The target is the bacterial zinc-dependent sulfurtransferase SufU.

Target sequence: MSGDELRDLYQDVIIDHGKRPRNFRKLEDATHTAEGFNPLCGDQLRIYIKLAGGVIEDIGFQGVGCAISQASASLMTLAVKGKKPEEALALFARVHTLLTEGPNARVVPAELGKLAVLSGVWEFPVRVKCATLAWHTLRSALEGSDAQVSTE

Starting nanobody, numbered sequentially along the chain: QVQLQESGGGVVGPGGSLRLACAFSGRTSFIVQFAWFRQTPGEERDFVAAILHLSPDTSYGDFVEGRFTITRDNAKNTVNLQMNFLKPEDTADYYCAADDASGYTGDYDYWGQGTQVTVSS

Here is the predicted structure of the unmutated complex.
Amino acid sequence: MSGDELRDLYQDVIIDHGKRPRNFRKLEDATHTAEGFNPLCGDQLRIYIKLAGGVIEDIGFQGVGCAISQASASLMTLAVKGKKPEEALALFARVHTLLTEGPNARVVPAELGKLAVLSGVWEFPVRVKCATLAWHTLRSALEGSDAQVSTE
Amino acid sequence: QVQLQESGGGVVGPGGSLRLACAFSGRTSFIVQFAWFRQTPGEERDFVAAILHLSPDTSYGDFVEGRFTITRDNAKNTVNLQMNFLKPEDTADYYCAADDASGYTGDYDYWGQGTQVTVSS
């Protein structure tokens, strides 16, 4: 199968989620929140979680940043809505491995669903921290920290 | 939008084999993967297998234990599930699904109508 077609698909998905981020809103009834900052690119985002009945009942985010950070946050909110916090954190561990270990990552991309498109960041290695910011911020929110999370 | 149609279900004895096919058509420009799920009455759908749309990467549910193989035939626009060493507990409705990354939910966006697999002695 053509690598150009795969690259184009993943790029198109990242562009779509960067331009039209899902769950891009503040939750007035959030139970958990955190902020994250990527000093390399100046990306900043806030994550709002409504944890109810032991699951992430709703999640939203706001912020500014590059297309990759926005797309990663958008995709993250879709992937974790409805999950228990421990399931969301297990998913983060797999996404983090995918993003940081590159094409040789010991992660099965087909287990990641829509999140597999984040491997598109491998074309732009300096942008890996942009892609991980939302996930570090998610972990901070779920663990109850109010401190701003930095990717460095 | 994407249309999915399953075929290949039927009745087979324990230890037997079946090959399911899912024909897909329509606009696949944002489809990132195809999957098979199964469902028995009164239970939630179980993930069986997934394959990425434009790469050979696959994943399987734990209960598969190496007995099933998902493949994609680009020439025929099908996603296939080879099911070997079938057990009575594999009896279920099997559904093909497609995951559209342009969607607004985290769920699979398109589903076929299902094909019945019955494993009986």
């Amino acid at each position: 199968m053509s690598g150009d077609e795969l690259r184009d698909l993943y790029q198109d998905v990242i562009i779509d989620h960067g331009k039209r981020p899902r769950n891009f809103r503040k939750l007035e009834d959030a139970t958990h929140t955190a902020e994250g900052f990527n000093p390399l690119c100046g990306d900043q985002l806030r994550i709002y979680i409504k944890l109810a009945g032991g699951v992430i009942e709703d999640i939203g985010f706001q912020g500014v940043g590059c297309a990759i950070s926005q797309a990663s946050a958008s995709l993250m909110t879709l992937a974790v809505k409805g999950k228990k916090p421990e399931e969301a954190l297990a998913l983060f561990a797999r996404v983090h491995t995918l993003l940081t270990e590159g094409p040789n990552a010991r992660v099965v991309p087909a287990e990641l669903g829509k999140l597999a498109v984040l491997s598109g960041v491998w074309e732009f290695p300096v942008r890996v921290k942009c892609a991980t910011l939302a996930w570090h911020t998610l972990r901070s929110a779920l663990e109850g920290s109010d401190a701003q999370v930095s990717t460095e | 939008q994407v249309q999915l149609q399953e075929s290949g279900g039927g009745v087979v004895g324990p230890g037997g084999s079946l090959r399911l096919a899912c024909a897909f058509s329509g606009r696949t420009s944002f489809i990132v993967q195809f999957a098979w799920f199964r469902q028995t009455p009164g239970e939630e759908r179980d993930f069986v297998a997934a394959i990425l749309h434009l790469s050979p990467d696959t994943s399987y549910g734990d209960f598969v234990e190496g007995r099933f193989t998902i493949t994609r035939d680009n020439a025929k626009n099908t996603v296939n599930l080879q099911m070997n060493f079938l057990k009575p507990e594999d009896t279920a409705d099997y559904y093909c699904a497609a995951d559209d990354a342009s969607g607004y939910t985290g769920d699979y966006d398109y589903w076929g109508q299902g094909t019945q697999v019955t494993v009986s002695s």

All structures and effects on binding described here are computed predictions, not measurements.

What happens with the nanobody mutations Asp57Thr and Thr105Leu? Asp57, in the CDR2 loop, rests against target Pro109, while Thr105 in CDR3 makes a backbone hydrogen bond to target Lys114.

Prediction: The variant ranks far below the starting design and cannot be placed reliably on SufU. Leucine may crowd the backbone bond, but either mutation could be responsible.

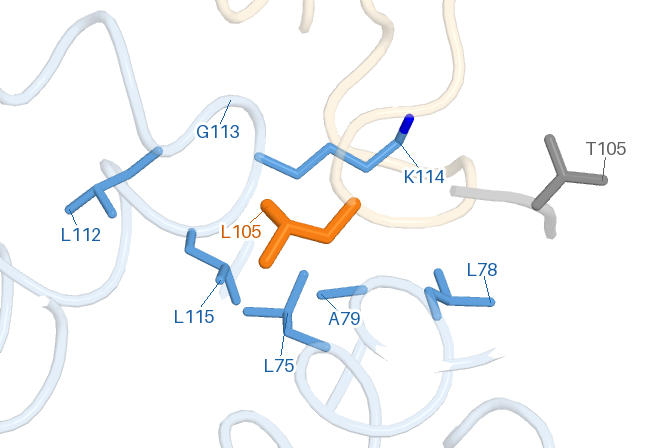
Thr105Leu is overlaid on the earlier pose near target Leu78 and Lys114, with the old side chain gray, the new one orange and target residues blue. These views use one predicted model apiece and draw its polar contacts as dashes; the text counts only contacts that most of the models share.

How do Ala101Val and Gly106Phe fare in CDR3? Ala101 touches target Val13 and makes a backbone hydrogen bond to His17; Gly106 grazes target Leu78 and Lys114.

Prediction: They are expected to reduce affinity sharply. No dependable binding mode emerges, perhaps because the loop lacks room for larger side chains or needs glycine's flexibility.

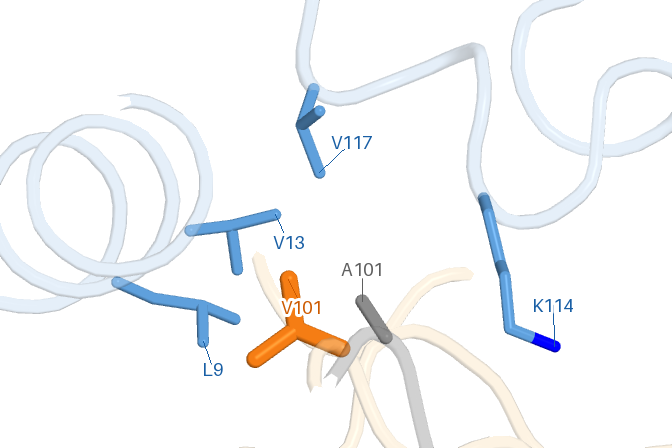
Ala101Val is overlaid on the earlier pose near target Val13 and Lys114.

What about Phe30Tyr in CDR1 with Ser102Arg and Asp107Ala in CDR3? Phe30 lies against target Asp12, Val13 and Asp16, while Ser102 and Asp107 make backbone hydrogen bonds to target Arg22 and Lys114, respectively.

Prediction: This variant is far inferior by the score, and its placement is uncertain. One possible cause is repulsion between the new arginine and target Arg22.

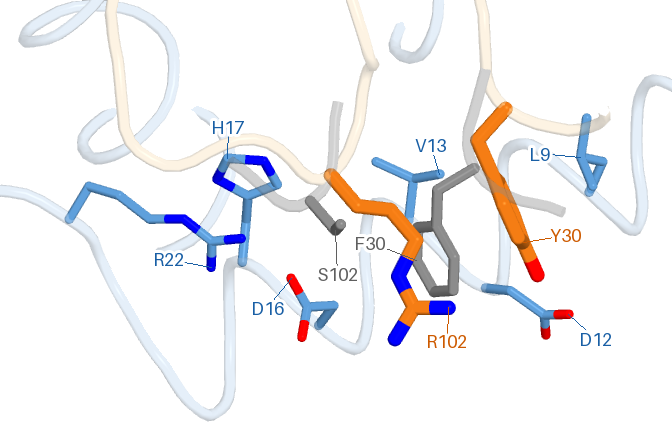
Phe30Tyr and Ser102Arg appear with target Asp12, Val13, Asp16 and Arg22.

What follows from Ile31Trp and Val32Asn in CDR1 with Asp99Tyr in CDR3? Ile31 and Val32 brush target Leu9, and Val32 also skims target Gly113, Lys114 and Val117. Asp99 forms a salt bridge with that lysine.

Prediction: The combination is expected to hurt binding badly, leaving no clear pose. Two bulky rings and a polar amide may fit poorly against this partly hydrophobic surface.

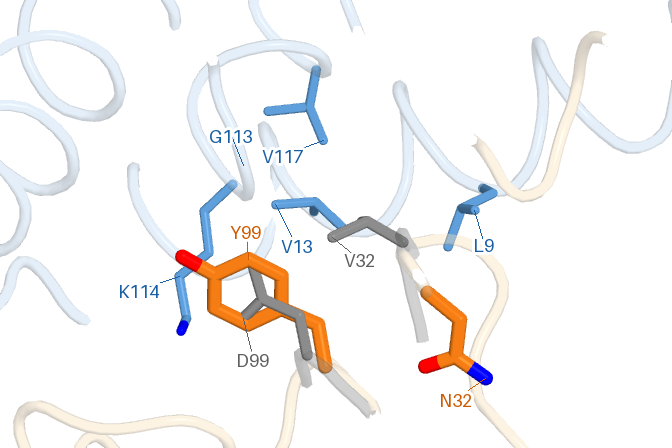
Asp99Tyr and Val32Asn are overlaid on the earlier pose near target Lys114 and Val117.

Where does His53Tyr with Asp109Glu rank? His53 in CDR2 has no lasting target contact, and Asp109 in CDR3 forms a salt bridge with target Lys114.

Prediction: It ranks higher and becomes the best design so far, so both mutations carry forward. Glu109 keeps the salt bridge, and Tyr53 still has no stable partner. Glutamate's longer reach might suit the lysine, but the contacts do not explain the gain or show which mutation supplies it.

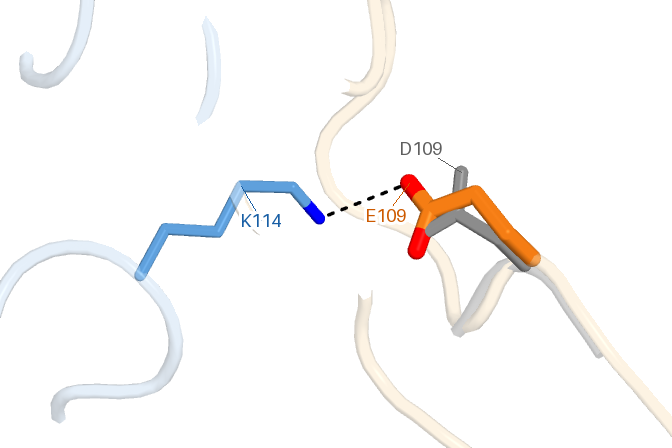
Asp109Glu appears with target Lys114.

How do Thr58Lys and Ser59Asp in CDR2 compare with the best design so far? Thr58 lightly contacts target Pro109, and Ser59 hydrogen-bonds to the backbone of target Ala110.

Prediction: The pair ranks much lower, with no trustworthy pose. Aspartate cannot donate a hydrogen bond as serine can, and nearby target Glu111 may repel it.

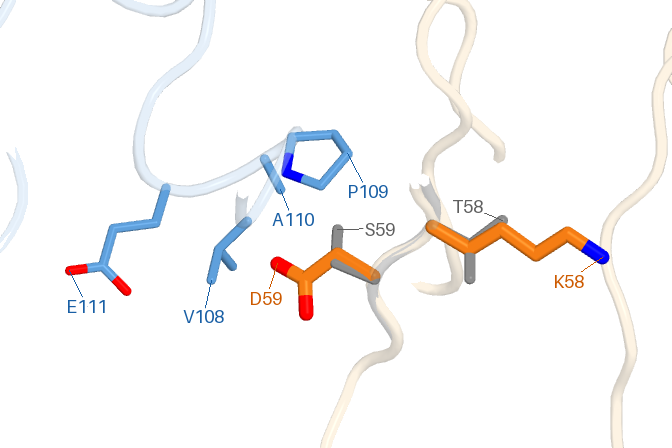
Ser59Asp and Thr58Lys are overlaid on the earlier pose near target Pro109, Ala110 and Glu111.

What is the effect of Gln33Leu with Asp99Trp? Gln33 in CDR1 sits against target Pro109, and Asp99 pairs with the positive charge of target Lys114.

Prediction: Affinity is expected to fall steeply, and the new contacts are unresolved. As with tyrosine, a large ring at binder position 99 may be hard to accommodate, though losing glutamine's polar amide could also matter.

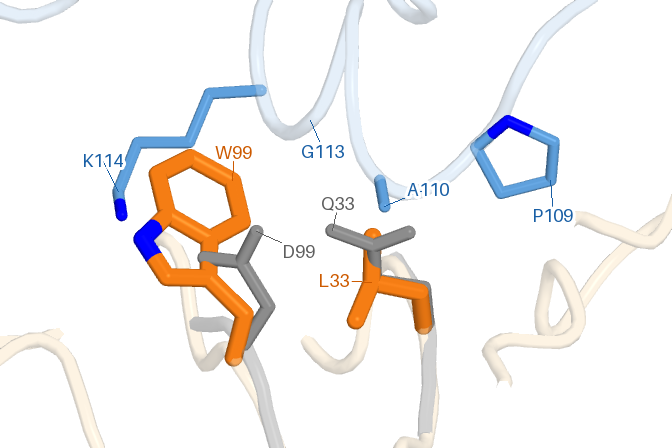
Asp99Trp and Gln33Leu are overlaid on the earlier pose near target Pro109 and Lys114.

Do Leu52Glu and Tyr104Val help or hurt? Leu52 in CDR2 touches target Pro109, and Tyr104 in CDR3 leans on target Arg22.

Prediction: They are expected to hurt greatly, and the nanobody finds no settled position. Putting a charge against the nonpolar proline ring is plausibly costly, and valine may offer the arginine little.

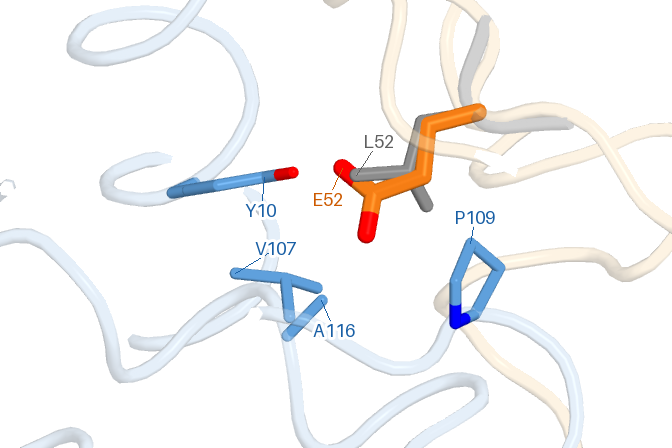
Leu52Glu is overlaid on the earlier pose near target Pro109 and Ala116.

What do Thr58Trp and Ala101Trp do together? Thr58 grazes target Pro109. Ala101 nestles against target Val13 and Lys114, with a backbone hydrogen bond to His17.

Prediction: By the score, the variant is far inferior. Its pose is unreliable, but the result fits the idea that binder position 101 has little spare room.

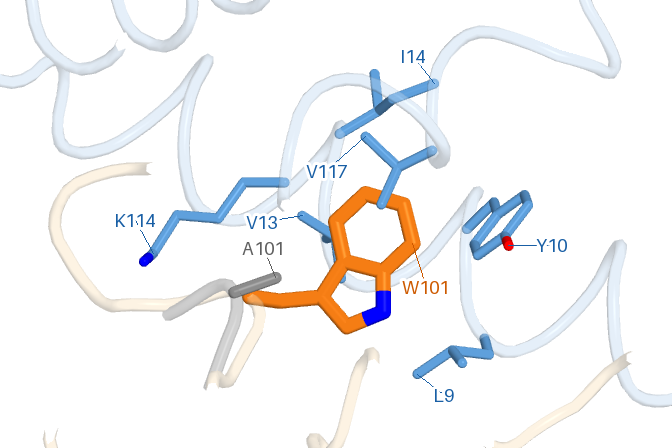
Ala101Trp is overlaid on the earlier pose near target Val13, Lys114 and Val117.

How does Asp57Leu with Tyr108Glu perform? Asp57 contacts target Pro109, whereas Tyr108 in CDR3 has no persistent partner on SufU.

Prediction: It ranks far lower, without a convincing complex. The earlier contacts do not explain this, since leucine could in principle suit a proline.

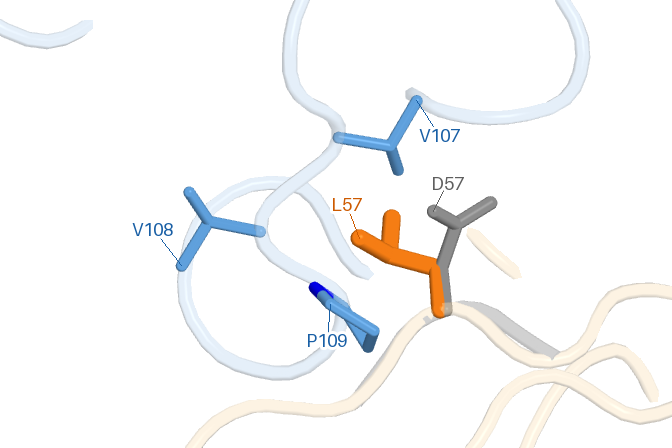
Asp57Leu is overlaid on the earlier pose near target Val107 and Pro109.

What results from Gly106Ser and Asp107Leu? Gly106 skims target Leu78 and Lys114, and Asp107 makes a backbone hydrogen bond to that lysine.

Prediction: A large reduction in affinity is expected, and no binding mode stands out. Leucine retains the same backbone groups, so any harm may come through a change in the shape of CDR3.

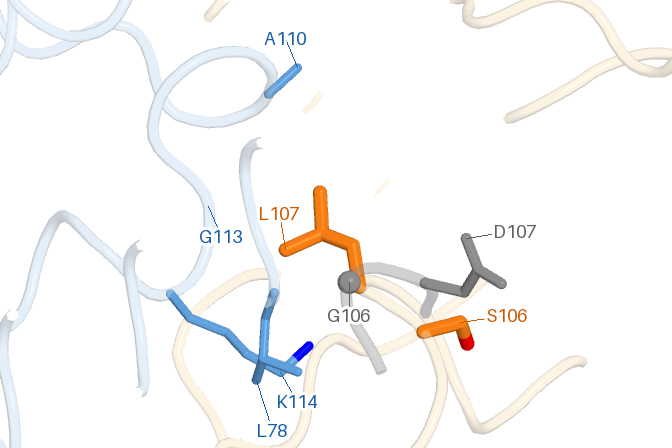
Asp107Leu and Gly106Ser are overlaid on the earlier pose near target Leu78 and Lys114.

Where do Phe30Leu, Leu52Gly and Asp57Gln leave the design? Phe30 covers Asp12, Val13 and Asp16 on a target helix, while Leu52 and Asp57 both meet target Pro109.

Prediction: The variant ranks far below the best design so far, with its placement in doubt. Smaller side chains at binder positions 30 and 52 probably give up nonpolar contact at both patches.

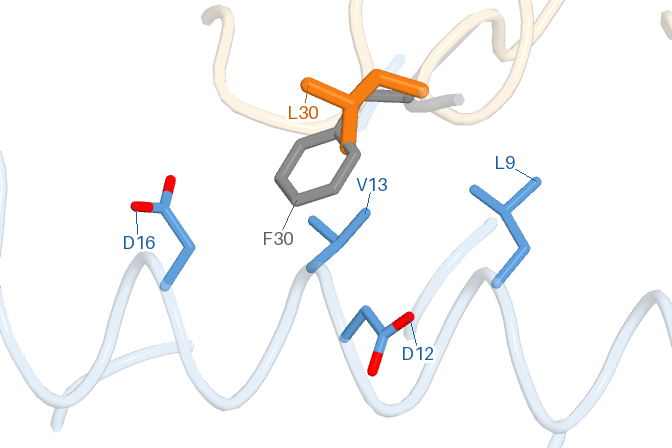
Phe30Leu is overlaid on the earlier pose near target Asp12, Val13 and Asp16.

What about Ser59Tyr, Ala101Gly and Tyr108Asp? Ser59 bonds to the backbone of target Ala110, Ala101 contacts target Val13, His17 and Lys114, and Tyr108 has no regular contact.

Prediction: These are expected to hurt binding severely, and the interface is undefined. Glycine removes alanine's methyl group and may loosen the loop, while tyrosine may be too long to reproduce serine's bond.

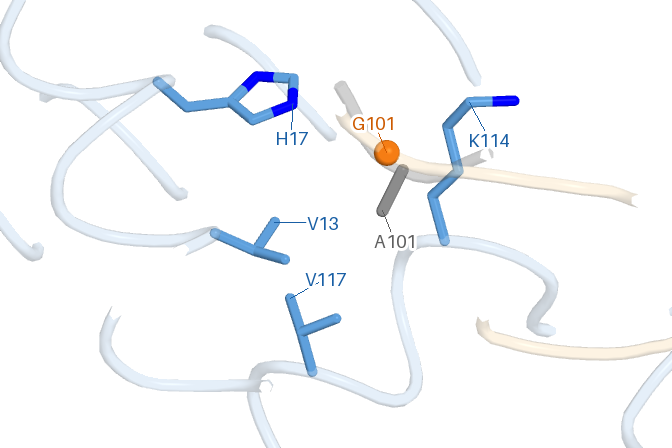
Ala101Gly is overlaid on the earlier pose near target Val13, His17 and Lys114.

How do Phe30Leu, Ile31Met and Tyr104Met fare? Phe30 lies over target Asp12, Val13 and Asp16, Ile31 brushes target Leu9, and Tyr104 rests on target Arg22.

Prediction: The set is much inferior by the score and yields no reliable pose. Leucine may cover the helix less well than a flat ring, although Phe30Leu again comes with other mutations.

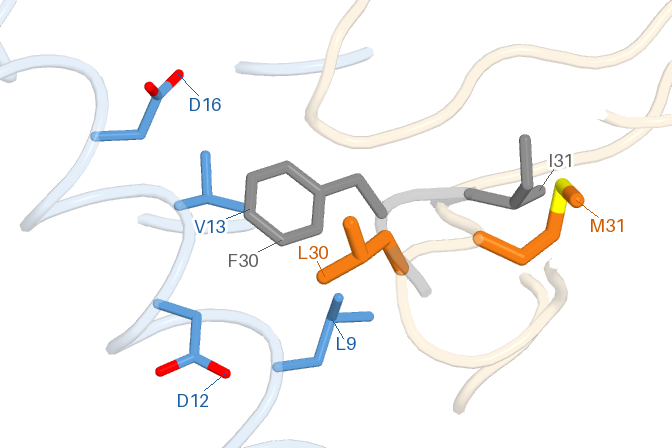
Phe30Leu and Ile31Met are overlaid on the earlier pose near target Leu9, Asp12, Val13 and Asp16.

What happens with Leu52Pro and Tyr104Phe, at the binder positions touching target Pro109 and Arg22, respectively?

Prediction: The variant ranks much lower and cannot be positioned with certainty. Proline may distort the CDR2 backbone, so the result does not tell us whether tyrosine's hydroxyl matters.

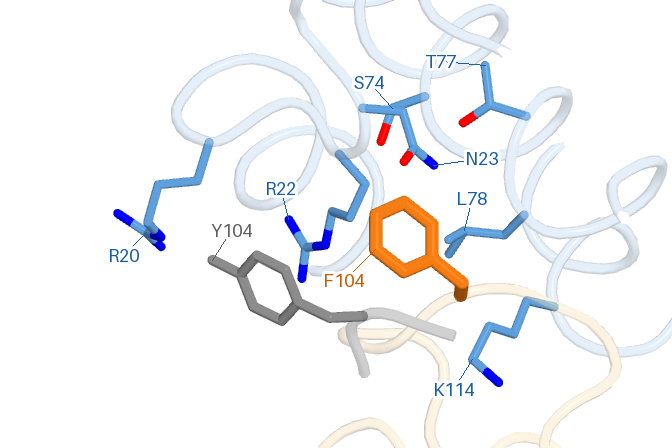
Tyr104Phe is overlaid on the earlier pose near target Arg20 and Arg22.

How do Tyr104Thr and Thr105Leu affect binding? Tyr104 lies along target Arg22, and Thr105 makes a backbone hydrogen bond to target Lys114.

Prediction: They are expected to reduce affinity greatly, with no clear arrangement of the complex. Threonine offers the arginine neither a ring nor a negative charge. Thr105Leu also appears in a second poor variant, which suggests a cost without proving one.

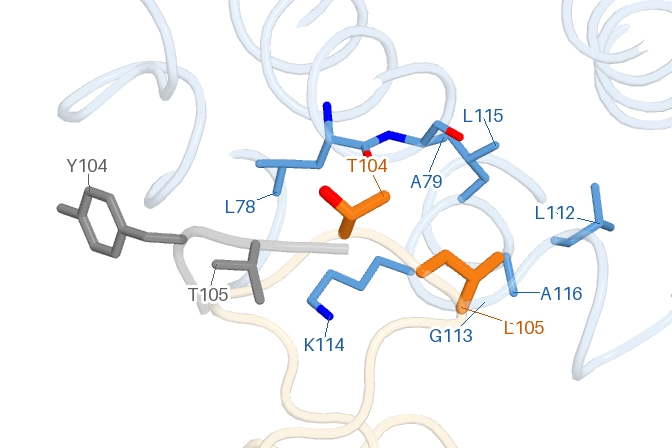
Tyr104Thr and Thr105Leu are overlaid on the earlier pose near target Leu78 and Lys114.

Where does Ser59Arg with Thr105Ser rank? Ser59 hydrogen-bonds to the backbone of target Ala110, and Thr105 has its backbone bond to target Lys114.

Prediction: It ranks far lower, and its contacts cannot be assigned. Arginine may be too long for serine's place, though the methyl group lost at binder position 105 could also contribute.

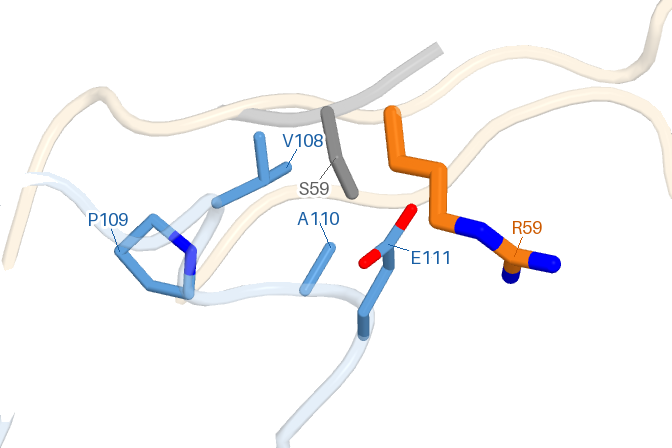
Ser59Arg appears with target Pro109, Ala110 and Glu111.

What follows from Leu54Lys, Asp99Leu and Tyr104Asp? Leu54 in CDR2 touches target Glu5, Leu6 and Leu9, Asp99 forms a salt bridge with target Lys114, and Tyr104 leans on target Arg22.

Prediction: Together they are expected to enhance affinity, and all three are kept. Lys54 lies against target Leu6 and Tyr10. Leu99 trades the salt bridge for close contact with target Gly113 and Lys114. Asp104 still touches target Arg22 and forms salt bridges with it and Arg20, a charge match that plausibly helps, though no mutation is tested alone.

Elsewhere, binder Val32 settles against target Lys114 and Val117, and binder Gln33 gains a hydrogen bond to the backbone of target Gly113. Target Lys114 loses its contact with binder Ala101 and its backbone bond with binder Asp107.

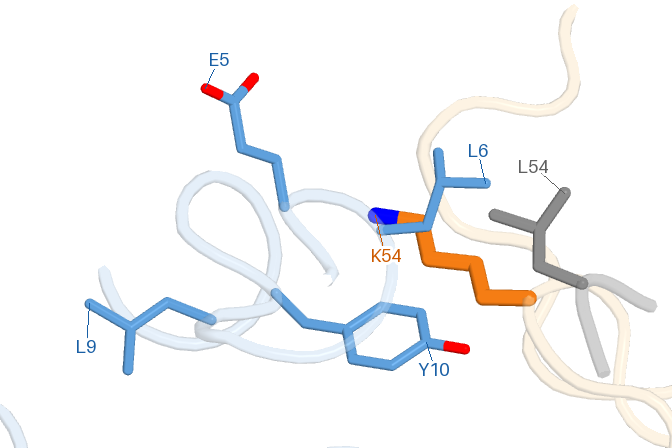
Leu54Lys appears with target Glu5, Leu6, Leu9 and Tyr10.

The best design overall carries His53Tyr, Leu54Lys, Asp99Leu, Tyr104Asp and Asp109Glu. It ranks far higher than the start, and its interface is predicted with confidence.

Final sequence: QVQLQESGGGVVGPGGSLRLACAFSGRTSFIVQFAWFRQTPGEERDFVAAILYKSPDTSYGDFVEGRFTITRDNAKNTVNLQMNFLKPEDTADYYCAALDASGDTGDYEYWGQGTQVTVSS

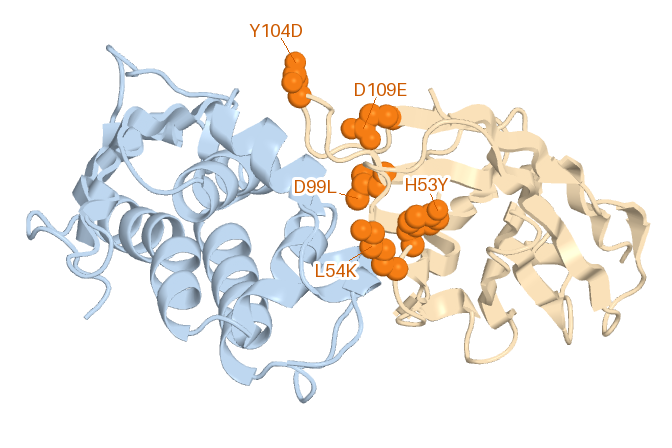
The whole final complex shows the target in pale blue and the binder in pale orange, with side chains that differ from the start as orange spheres.

Against SufU, the predictions favor acidic side chains facing the basic patch: binder Asp104 for target Arg20 and Arg22, and binder Glu109 for target Lys114. That lysine also accepts nonpolar neighbors, binder Val32 and Leu99. CDR3 adds backbone hydrogen bonds from positions 100 to 103 and 105 to target His17, Arg22 and Lys114, so preserving its shape probably matters.

On the helix around target Val13, the favored binder residues are an aromatic Phe30 and a small Ala101, with the long chain of Lys54 reaching target Leu6 and Tyr10. Around target Pro109 and Ala110, the binder combines nonpolar Leu52 and framework Phe47 with close contact from Asp57, while polar Gln33 and Ser59 bond to the target backbone.

Because mutations always come in groups, the warnings are tentative. The predictions disfavor variants with large rings at binder position 99, anything larger or smaller than alanine at 101, bulk or charge at 59, leucine at 105, or replacements for Phe30, Leu52 or Gly106.